The surface that the binder covers is a mostly helical patch of an acyl carrier protein from Actinomycetes. Its middle is greasy, built from leucine, valine and methionine side chains. Around that middle lie a serine and several acidic residues, with a few lysines at the edges. Proteins of this family carry growing acyl chains during fatty acid and polyketide synthesis.

The binder is a nanobody, a single antibody domain that meets its target through three loops (CDR1, CDR2 and CDR3) and, here, part of its framework. Everything below is computed, not measured: the complexes are modelled, and each mutation's effect on binding is predicted by judging the modelled interface. Whether any of these designs really binds is unknown.

Target, acyl carrier protein (possibly one domain of a longer chain): MATYDEILRELPQIINKVAGTPIGEITPDKALVNDLQIDSLSMVEIVLVAEDTFNVKIPDEDLKDLVTISEVAGYIEREQA

Binder, starting design: QVQLQESGGGLVQAGGSLRLSCAASGTIDPDNTMGWYRQAPGKERELVAGILDGAGTKYADSVKGRFTISRDNAKNTVYLQMNSLKPEDTAVYYCAVIDEDEEEGGGFSAYWGQGTQVTVSS

Computed backbone of the complex, before any changes:
């Protein structure tokens, strides 16, 4: 079971792999769409990789309320238990 | 309920070509983002190509120059022309429609087809 801090370290790696966003720009307060400019095609792939990596489900209805890196990481920590 | 119907998959020799089609039905805005993802055995589903609303096309590096995505908005249909196929392209190919909710700062709903098998033999 990954801790919040572990998820915050791994999630930027996934985003860098999928979208090419430099690791140094991916900080907890950044919004995936508005700050990091991740398009919807990449967002779908990032979610699929994250679900597999952390063994969680992130339904679209829950994802729409998750704007920042920290919010996504918090969701993953809560749902993996 | 959104329904997506893929077609055009099959078995082909390396170097060959296939053309995939995906027709969308139901309540879908014809300006929605549409694309193709693929999943090889034991791997995550990955983006292959997509058409973004108002922003043009996007390709995975592994298929750039070999695959071409196109769209017939009147038919709500997206196509994937796959040329110079390699054994590494073997996967189930899934069509996706992504309904982007800009009012919520980047929320979306993804709708998936059943998948079509593409097998490239050496």
């Amino acid at each position: 079971m990954a801790t919040y801090d572990e998820i915050l370290r791994e999630l930027p790696q996934i985003i860098n792999k999928v979208a090419g966003t430099p690791i140094g720009e991916i900080t907890p307060d950044k919004a995936l769409v508005n700050d990091l400019q991740i398009d919807s095609l990449s967002m779908v792939e990032i979610v699929l990789v994250a679900e597999d990596t952390f063994n969680v489900k992130i339904p679209d209805e829950d994802l729409k309320d998750l704007v920042t890196i920290s919010e996504v990481a918090g969701y993953i920590e809560r749902e993996q238990a | 309920q959104v329904q997506l119907q893929e077609s055009g998959g099959g078995l082909v020799q390396a170097g060959g070509s296939l053309r995939l089609s995906c027709a969308a039905s139901g309540t879908i805005d014809p300006d929605n983002t549409m694309g193709w993802y693929r999943q090889a055995p034991g791997k995550e589903r990955e983006l292959v190509a997509g058409i973004l609303d108002g922003a043009g096309t996007k390709y995975a590096d592994s298929v750039k120059g070999r695959f071409t995505i196109s769209r017939d908005n009147a038919k709500n249909t997206v196509y994937l022309q796959m040329n110079s196929l390699k054994p590494e392209d073997t996967a189930v190919y899934y069509c996706a429609v992504i309904d982007e909710d800009e009012e919520e700062g980047g929320g979306f709903s993804a709708y998936w087809g059943q998948g079509t098998q593409v097998t490239v033999s050496s």

Numbering is sequential along each chain. In the starting model, the binder's Ile98 (CDR3) lies against the target's Ser40, Leu41 and Val44, while Phe108 (CDR3) covers Met43, Val44 and Leu63. Leu52 (CDR2) sits on Asp39 and Leu41. Lys58 (CDR2) forms a salt bridge with Asp39, and Glu104 (CDR3) forms one with Lys64. From the framework, the Tyr37 side chain hydrogen-bonds to the backbone of Leu41, and Trp112 rests on Val44 and Leu48.

Each trial alters the working design, meaning the best one so far. A change is carried forward only if it is predicted to do better.

## Trial 1: Met34→Val

My guess, following the prediction, is that Met34→Val strengthens binding. It becomes part of the working design. Position 34 is in CDR1, where Met34 makes no lasting contact with the target and Val34 only grazes the target's Leu41. So small a change in contact doesn't explain the gain. An indirect effect within the binder is possible, but the model doesn't show one.

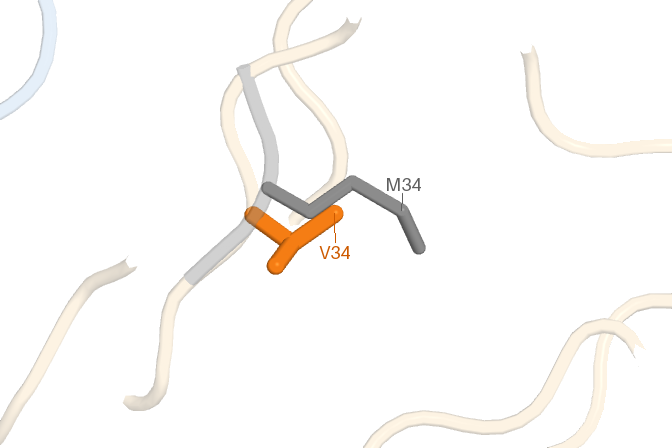
Met34→Val in close-up, with the old side chain in gray and the new one in orange; target residues are blue in these views, but none is close enough to be drawn here. Throughout, dashed lines are the polar contacts of just the one model drawn; only those that persist from model to model count as bonds in the text.

## Trial 2: Gly35→Thr/Leu52→Val/Gly107→Leu

Gly35→Thr/Leu52→Val/Gly107→Leu appears strongly detrimental to binding in the prediction, so the working design stays as it was. The binder shifts on the target. Leu107 (CDR3) now reaches Leu32, Met43, Leu63, Leu66 and Val72, where Gly107 merely brushed Lys64. Val52 (CDR2) keeps Leu41 but loses Asp39, and Tyr37 loses its hydrogen bond to the Leu41 backbone. Thr35 (CDR1) grazes Leu41, just as Gly35 did. Perhaps the bulk of Leu107 forces the shift, though the three mutations are not separated. More contact, at any rate, is not automatically better.

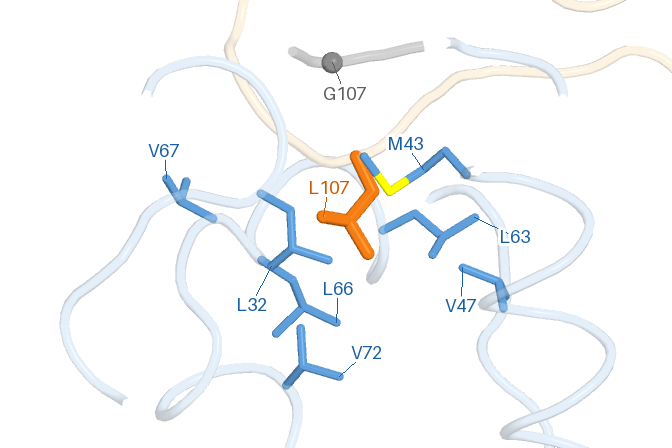
Gly107→Leu near the target's Leu32, Met43, Val47, Leu63, Leu66, Val67 and Val72, with the old binder laid onto the new pose.

## Trial 3: Val34→Asn/Ile51→Pro/Ile98→Ser/Phe108→Leu

Per the model, Val34→Asn/Ile51→Pro/Ile98→Ser/Phe108→Leu probably impairs recognition of the target, and badly. The working design is kept. No trustworthy binding pose emerges, so the new contacts can't be read. What is at stake is clear from the old ones: Ile98 covers Ser40, Leu41 and Val44, and Phe108 covers Met43, Val44 and Leu63, while Val34 and Ile51 only graze Leu41. Ser98 is small and polar where a greasy side chain was, which may contribute, but four mutations arrive together.

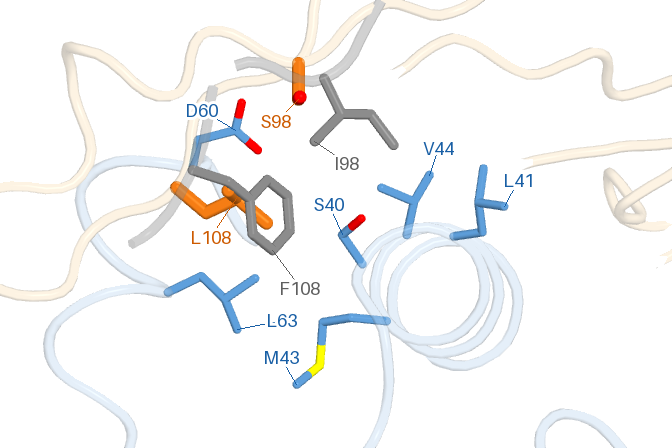
Ile98→Ser and Phe108→Leu near the target's Ser40, Leu41, Met43, Val44, Asp60 and Leu63, with the variant laid onto the earlier design's pose.

## Trial 4: Gly56→Ser/Ile98→Val/Phe108→Leu/Ser109→Thr

When you put Gly56→Ser/Ile98→Val/Phe108→Leu/Ser109→Thr into the binder, predicted affinity for the target holds. With no clear gain, the working design doesn't change. Leu108 keeps Met43, Val44 and Leu63 and adds Ser40. Val98 touches Ser40 and Val44 only lightly, and Lys58 no longer lies against Leu41. Position 56 (CDR2) stays out of contact, and Thr109 (CDR3) grazes Asp60 as Ser109 did. Both large changes swap one hydrophobic side chain for another, which may be why the set is tolerated.

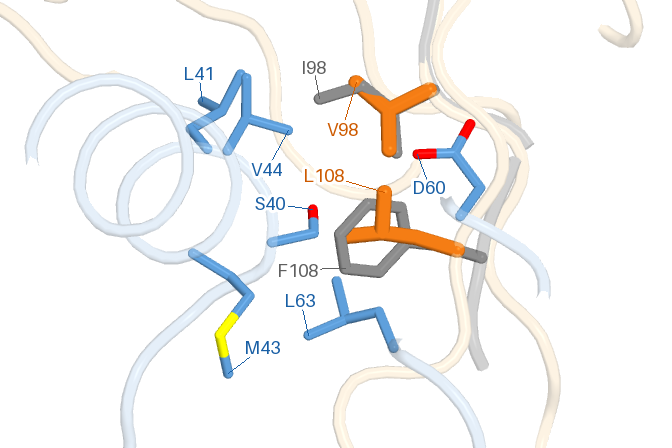
Ile98→Val and Phe108→Leu near the target's Ser40, Leu41, Met43, Val44, Asp60 and Leu63.

## Trial 5: Gly54→Asp/Gly56→Ser/Phe108→Leu/Ser109→Phe

Consider Gly54→Asp/Gly56→Ser/Phe108→Leu/Ser109→Phe and its modelled consequence for complex formation with the target: a gain. All four mutations enter the working design. Phe109 now rests on Asp60 and Glu61, where Ser109 only grazed Asp60. Leu108 sits on Ser40 and Met43, giving up Val44 and Leu63, and Thr33 (CDR1) picks up a hydrogen bond with Ser40. Asp54 and Ser56, both in CDR2, make no lasting contact. The larger side chain at 109 plausibly helps by covering more surface, but the set doesn't isolate it.

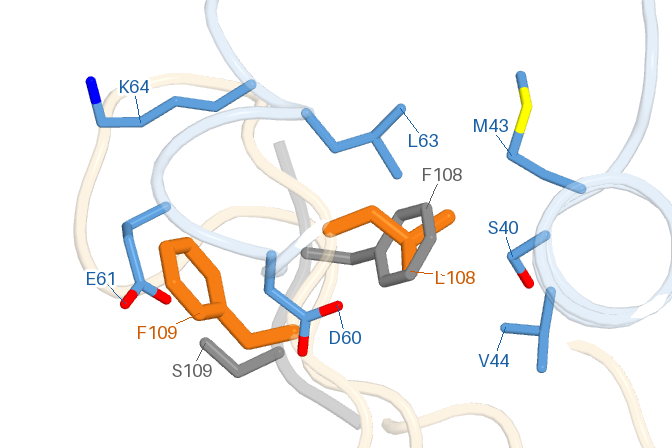
Phe108→Leu and Ser109→Phe near the target's Ser40, Met43, Val44, Asp60, Glu61, Leu63 and Lys64.

## Trial 6: Thr33→Ser/Leu52→Phe/Ile98→Val/Ala110→Met

Predicted interface quality for Thr33→Ser/Leu52→Phe/Ile98→Val/Ala110→Met against the target: likely worse than that of the working design, which is retained. Most contacts survive. Ser33 keeps the hydrogen bond with Ser40, Phe52 still covers Asp39 and Leu41, and Met110 (CDR3) adds Val44 while its backbone holds Asp60. Val98 loses Ser40, Lys58 loses its contact with Leu41, and Phe109 loses Glu61. The bigger side chains at 52 and 110 may crowd the interface, but the contacts alone don't settle it.

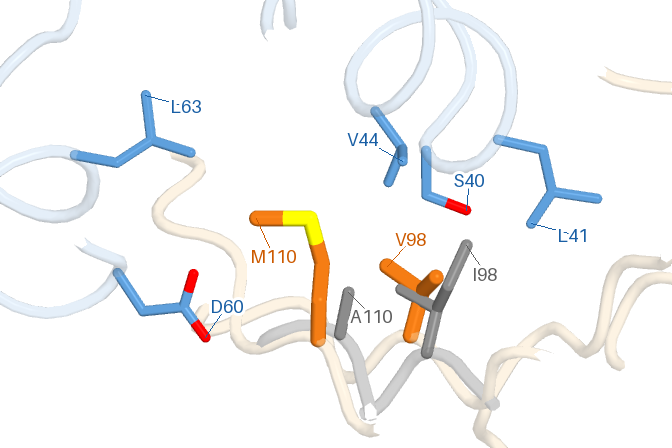
Ile98→Val and Ala110→Met near the target's Ser40, Leu41, Val44, Asp60 and Leu63.

## Trial 7: Gly105→Pro

My guess, again from the model, is that Gly105→Pro leaves binding unchanged. The working design keeps Gly105. This CDR3 glycine has no lasting contact, whereas Pro105 lightly touches the target's Val33 and Asn34. Leu108 regains Val44, but Phe109 loses Glu61, and Glu104 now lies near Asp65, another negative charge. The small gains and losses may simply cancel.

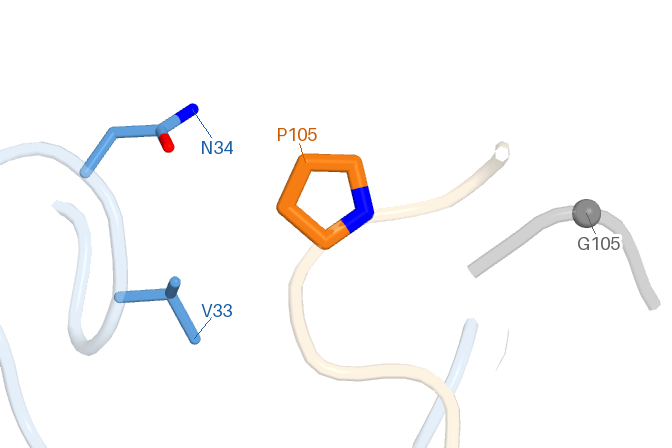
Gly105→Pro near the target's Val33 and Asn34, with the old binder laid onto the new pose.

## Trial 8: Thr33→Ala

Thr33→Ala appears inconsequential for binding, as far as the model can tell, and Thr33 stays in the working design. Ala33 can't make the side chain hydrogen bond with Ser40, though it still rests on Leu41. Lys58 also loses its contact with Leu41, Ile98 loses Val44, and Glu100 (CDR3) no longer lies against Ser40. Since the prediction barely notices, the hydrogen bond from Thr33 probably contributes little.

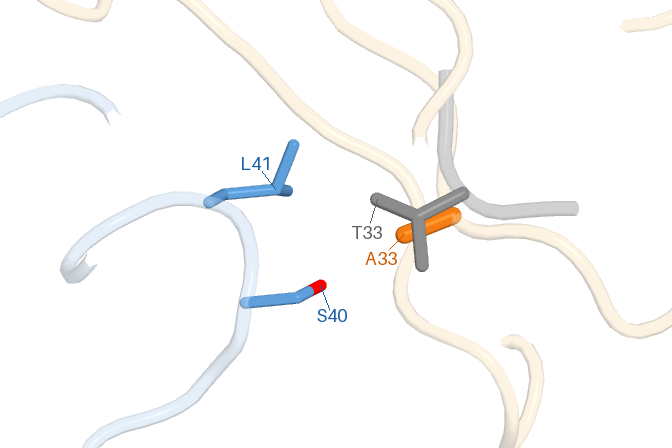
Thr33→Ala near the target's Ser40 and Leu41.

## Trial 9: Thr33→Ala/Ile98→Val/Gly105→Pro

Per the model, Thr33→Ala/Ile98→Val/Gly105→Pro probably leaves recognition of the target intact. The working design is unchanged. Ala33 again gives up the Ser40 hydrogen bond, and Val98 keeps only Val44. In return, Pro105 settles against Val33 and Asn34, and Leu108 gains Val44 and Leu63 while losing Ser40. Glu104 is again near Asp65. The added hydrophobic contact around 105 and 108 may offset what the shorter Val98 gives up.

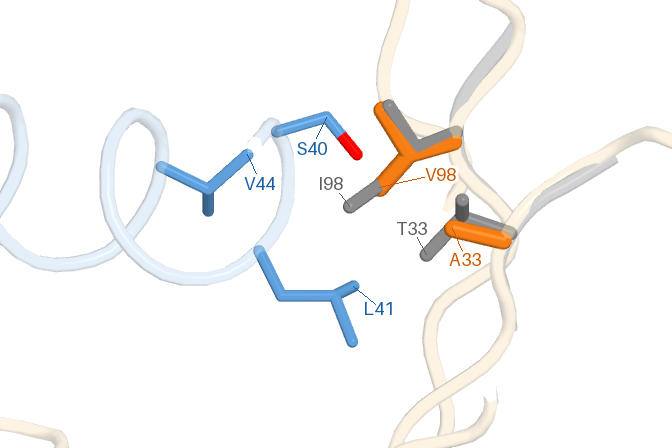
Thr33→Ala and Ile98→Val near the target's Ser40, Leu41 and Val44.

## Trial 10: Gly50→Arg/Glu100→Asp/Phe109→Val/Ala110→Gly

When you put Gly50→Arg/Glu100→Asp/Phe109→Val/Ala110→Gly into the binder, predicted affinity for the target falls steeply. The working design stands. The model finds no pose it can trust, so only the old contacts are informative. Gly50 (CDR2) grazes Leu41, Glu100 hydrogen-bonds with Ser40, Phe109 covers Asp60 and Glu61, and the backbone of residue 110 bonds to Asp60. Arg50 puts a large, charged side chain where there was none, a possible source of trouble, but the blame can't be assigned.

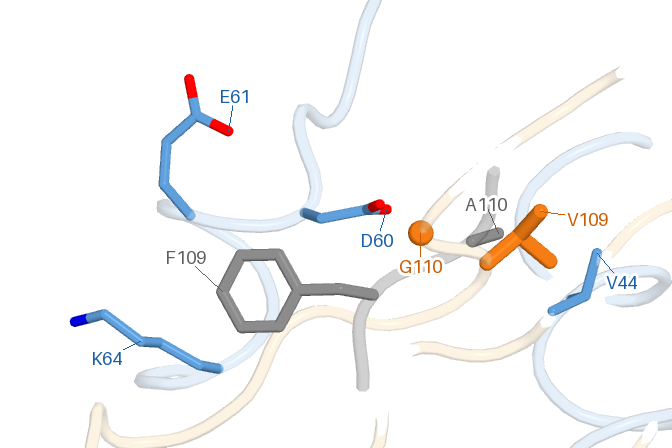
Phe109→Val and Ala110→Gly near the target's Val44, Asp60, Glu61 and Lys64, with the variant laid onto the earlier design's pose.

## Trial 11: Leu108→His

Now Leu108→His and its predicted consequence for complex formation with the target: a loss. Leu108 stays. His108 keeps Met43 and trades Ser40 for Val44, while the backbone of Gly106 gains a hydrogen bond to the backbone of Leu66. The count of neighbors hardly suffers, so the likelier problem is character: histidine is more polar than leucine, and Met43 and Val44 are hydrophobic.

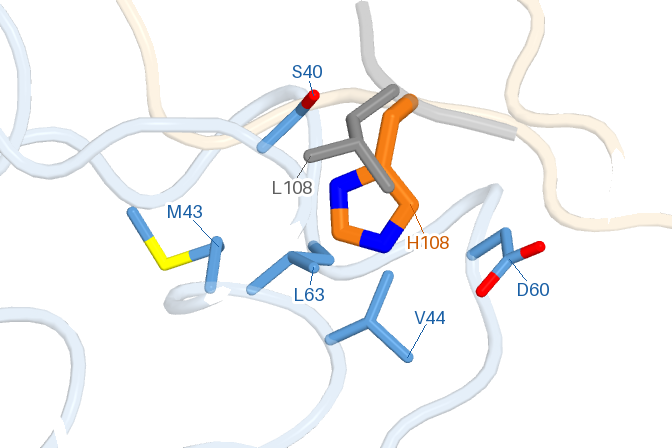
Leu108→His near the target's Ser40, Met43, Val44, Asp60 and Leu63.

## Trial 12: Ile98→His

Predicted interface quality for Ile98→His against the target: likely far worse than that of the working design, which keeps Ile98. On paper the contacts look fine. His98 still meets Ser40, Leu41 and Val44, and even adds a hydrogen bond with Ser40. The only listed loss is Glu100's packing against Ser40. A plausible reading is that burying a polar ring beside Leu41 and Val44 costs more than the new hydrogen bond returns.

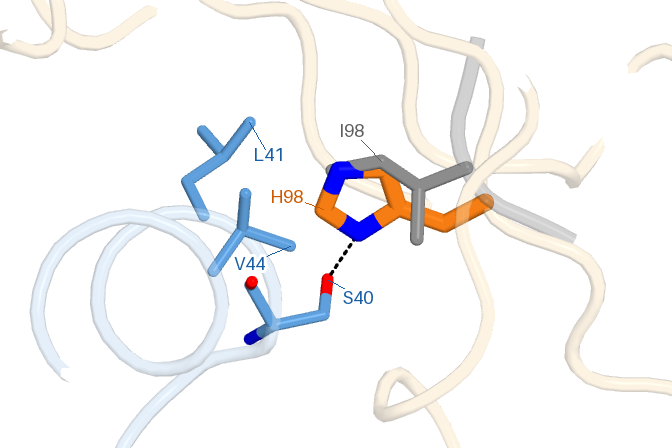
Ile98→His near the target's Ser40, Leu41 and Val44.

## Trial 13: Thr33→Ala/Ile98→Val/Phe109→Tyr

My guess, on the computed evidence, is that Thr33→Ala/Ile98→Val/Phe109→Tyr weakens binding. None of it is carried forward. Val98 keeps all three of its neighbors here, and Ala33 keeps Leu41 without the Ser40 hydrogen bond. Tyr109 holds Glu61 but loses Asp60, and the backbone of Ala110 also lets go of Asp60. Lys58 leaves Leu41, while Tyr37 gains Leu48. Weaker anchoring around Asp60 may be the cause, though Phe109→Tyr is never tried alone.

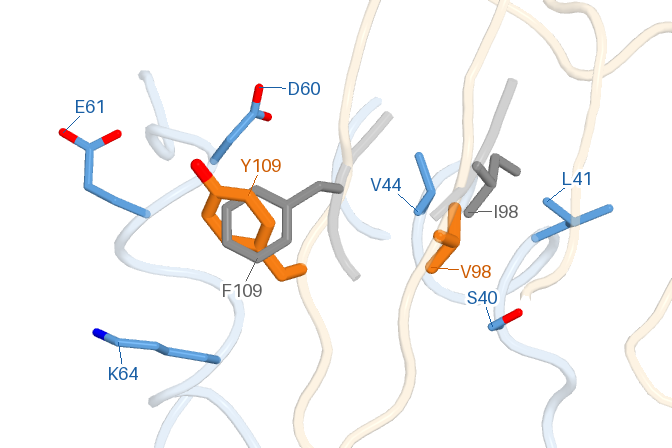
Thr33→Ala is part of this variant; the view shows Ile98→Val and Phe109→Tyr near the target's Ser40, Leu41, Val44, Asp60, Glu61 and Lys64.

## Trial 14: Gly50→Leu/Leu52→Val/Ile98→Ala/Glu104→Ala

Gly50→Leu/Leu52→Val/Ile98→Ala/Glu104→Ala appears severely detrimental to binding in the prediction. The working design holds. Once more there is no dependable pose. Leu52 normally covers Asp39 and Leu41, and Ile98 covers Ser40, Leu41 and Val44; Glu104 has by now lost its steady contact with the target. Shortening both 52 and 98 probably strips hydrophobic cover from Leu41, but Gly50→Leu is a confounding change.

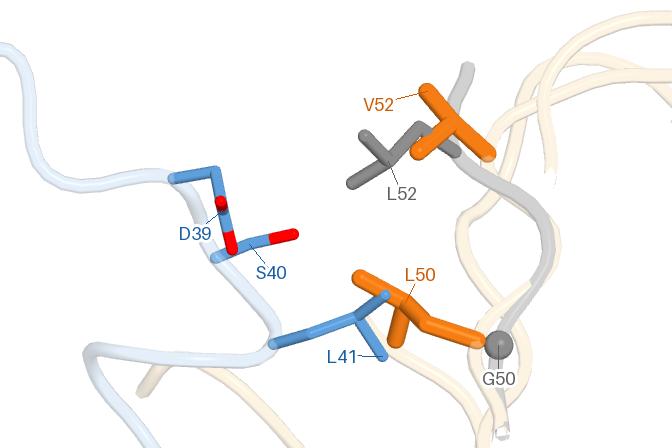
Gly50→Leu and Leu52→Val near the target's Asp39, Ser40 and Leu41, with the variant laid onto the earlier design's pose.

## Trial 15: Gly35→Thr/Gly50→Asn/Leu52→Arg/Phe109→His

Per the model, Gly35→Thr/Gly50→Asn/Leu52→Arg/Phe109→His probably impairs recognition of the target severely, and the working design is untouched. The pose is again unreliable. Gly35 and Gly50 only graze Leu41, but Leu52 and Phe109 make real contacts, with Asp39 and Leu41 and with Asp60 and Glu61 respectively. Arg52 would place a charge where leucine met Leu41, a likely penalty, though not one this set can isolate.

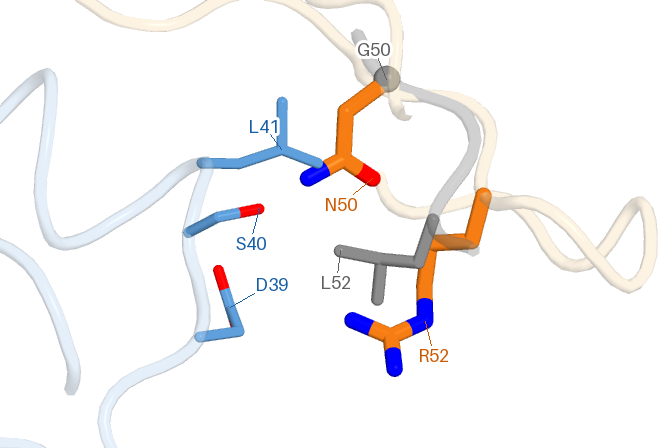
Gly50→Asn and Leu52→Arg near the target's Asp39, Ser40 and Leu41, with the variant laid onto the earlier design's pose.

## Trial 16: Thr33→Val

When you put Thr33→Val into the binder, predicted affinity for the target holds. Thr33 remains in the working design. Val33 rests on Leu41 as threonine did, but drops the hydrogen bond with Ser40. This matches the result for alanine, and suggests that contact with Leu41 is enough at this position.

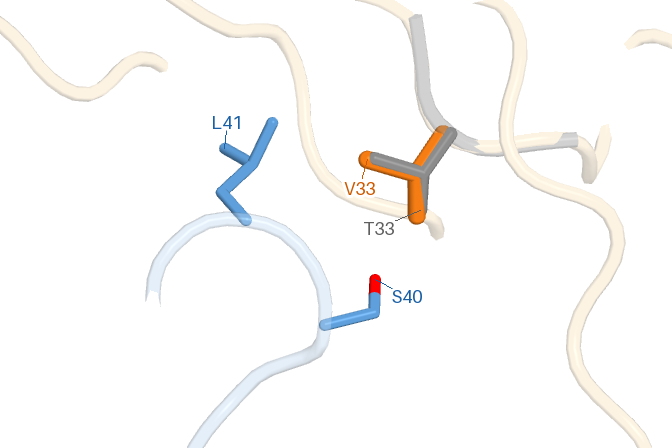
Thr33→Val near the target's Ser40 and Leu41.

## Trial 17: Asn32→Asp/Glu104→Ile/Gly105→Pro

Take Asn32→Asp/Glu104→Ile/Gly105→Pro and its modelled consequence for complex formation with the target: a gain. All three mutations join the working design. Ile104 lies against Lys64, Pro105 covers Val33 and Asn34, and Leu108 adds Val44 and Leu63. Phe109 loses Glu61, and Asp32 (CDR1) has no lasting contact. Gly105→Pro alone is neutral, so the gain probably needs one or both of its partners. Ile104 may help by removing the negative charge that sat near Asp65 when Pro105 was tried with Glu104.

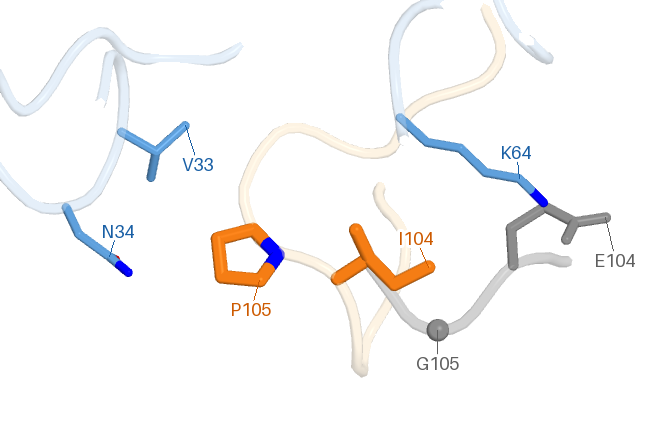
Glu104→Ile and Gly105→Pro near the target's Val33, Asn34 and Lys64, with the old binder laid onto the new pose.

## Trial 18: Ala110→Tyr

Predicted interface quality for Ala110→Tyr against the target: likely worse than that of the working design, so Ala110 is kept. Tyr110 gains contact with Val44 and Asp60, and its backbone still bonds to Asp60. Elsewhere, Leu108 loses Val44 and Leu63, and framework Glu44 loses its salt bridge with Lys17. The large ring probably takes up room that its neighbors were using.

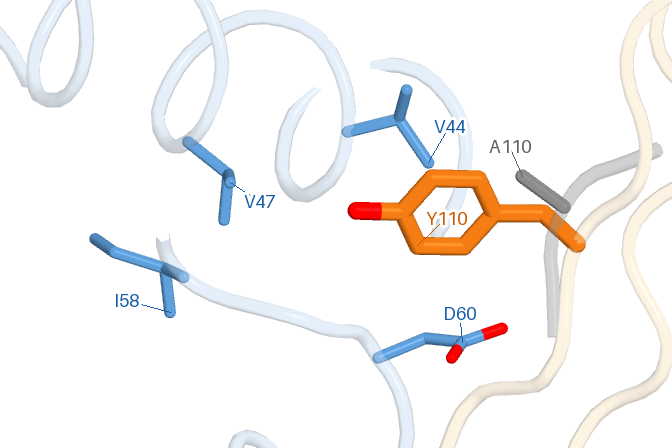
Ala110→Tyr near the target's Val44, Val47, Ile58 and Asp60.

## Trial 19: Asp29→Tyr/Ile98→Val/Asp101→Val

My guess, from the prediction, is that Asp29→Tyr/Ile98→Val/Asp101→Val weakens binding. The working design is not altered. Val98 keeps Val44 but loses Ser40 and Leu41, and Thr33 drops its hydrogen bond with Ser40. Positions 29 (CDR1) and 101 (CDR3) have no lasting contact before or after. The shorter Val98 may account for part of the loss, but the two other mutations can't be excluded.

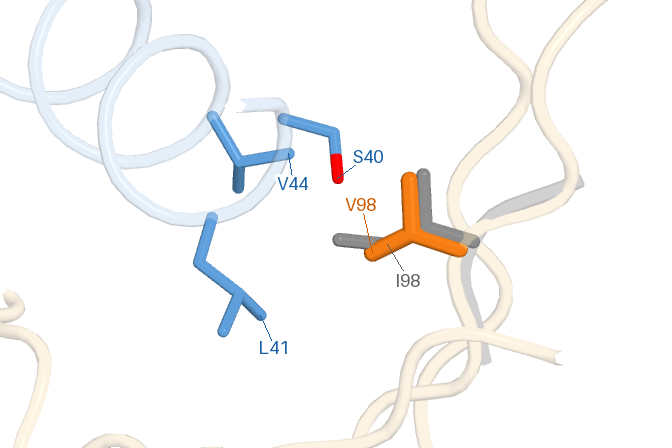
Ile98→Val near the target's Ser40, Leu41 and Val44.

## The resulting design

The best design is the one from trial 17. It is predicted to bind far better than the starting design, and its modelled interface is a confident one. It differs from the start by Asn32→Asp, Met34→Val, Gly54→Asp, Gly56→Ser, Glu104→Ile, Gly105→Pro, Phe108→Leu and Ser109→Phe.

Binder, final design: QVQLQESGGGLVQAGGSLRLSCAASGTIDPDDTVGWYRQAPGKERELVAGILDDASTKYADSVKGRFTISRDNAKNTVYLQMNSLKPEDTAVYYCAVIDEDEEIPGGLFAYWGQGTQVTVSS

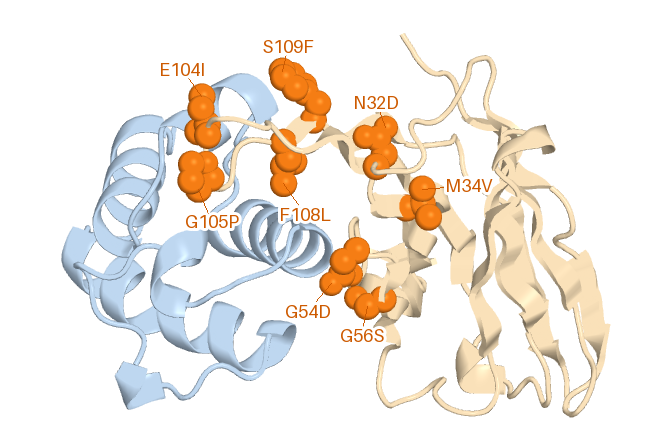
The whole final complex, with the target in pale blue, the binder in pale orange, and the side chains that differ from the start as orange spheres.

## What this target wants from a binder

The predictions favor a greasy center. Position 98 faces Ser40, Leu41 and Val44 and does best as isoleucine. Valine is sometimes tolerated in combination, histidine alone is a large loss, and serine and alanine appear only in sets that fail badly. Position 108, over Met43, Val44 and Leu63, favors leucine over histidine. Phenylalanine also fits there, and its replacement by leucine is never tested alone.

Leu52 is worth keeping against Asp39 and Leu41, since every set that changes it does worse, though always with other mutations present. The same caution applies to Gly50. At 109, phenylalanine beside Asp60 belongs to a winning set, while tyrosine, valine and histidine occur only in losing ones. Position 110 should stay small: tyrosine alone is a loss, and its backbone already bonds to Asp60.

At the edge, isoleucine at 104 against Lys64 and proline at 105 against Val33 and Asn34 look useful together, although proline alone changes little. Position 33 is forgiving, needing only contact with Leu41. Lys58, paired with Asp39, and Tyr37, bonded to the Leu41 backbone, are never mutated, so their value is inferred from contacts alone. Above all, the predictions warn against putting polar groups into the greasy center, and against counting contacts as if each were a gain.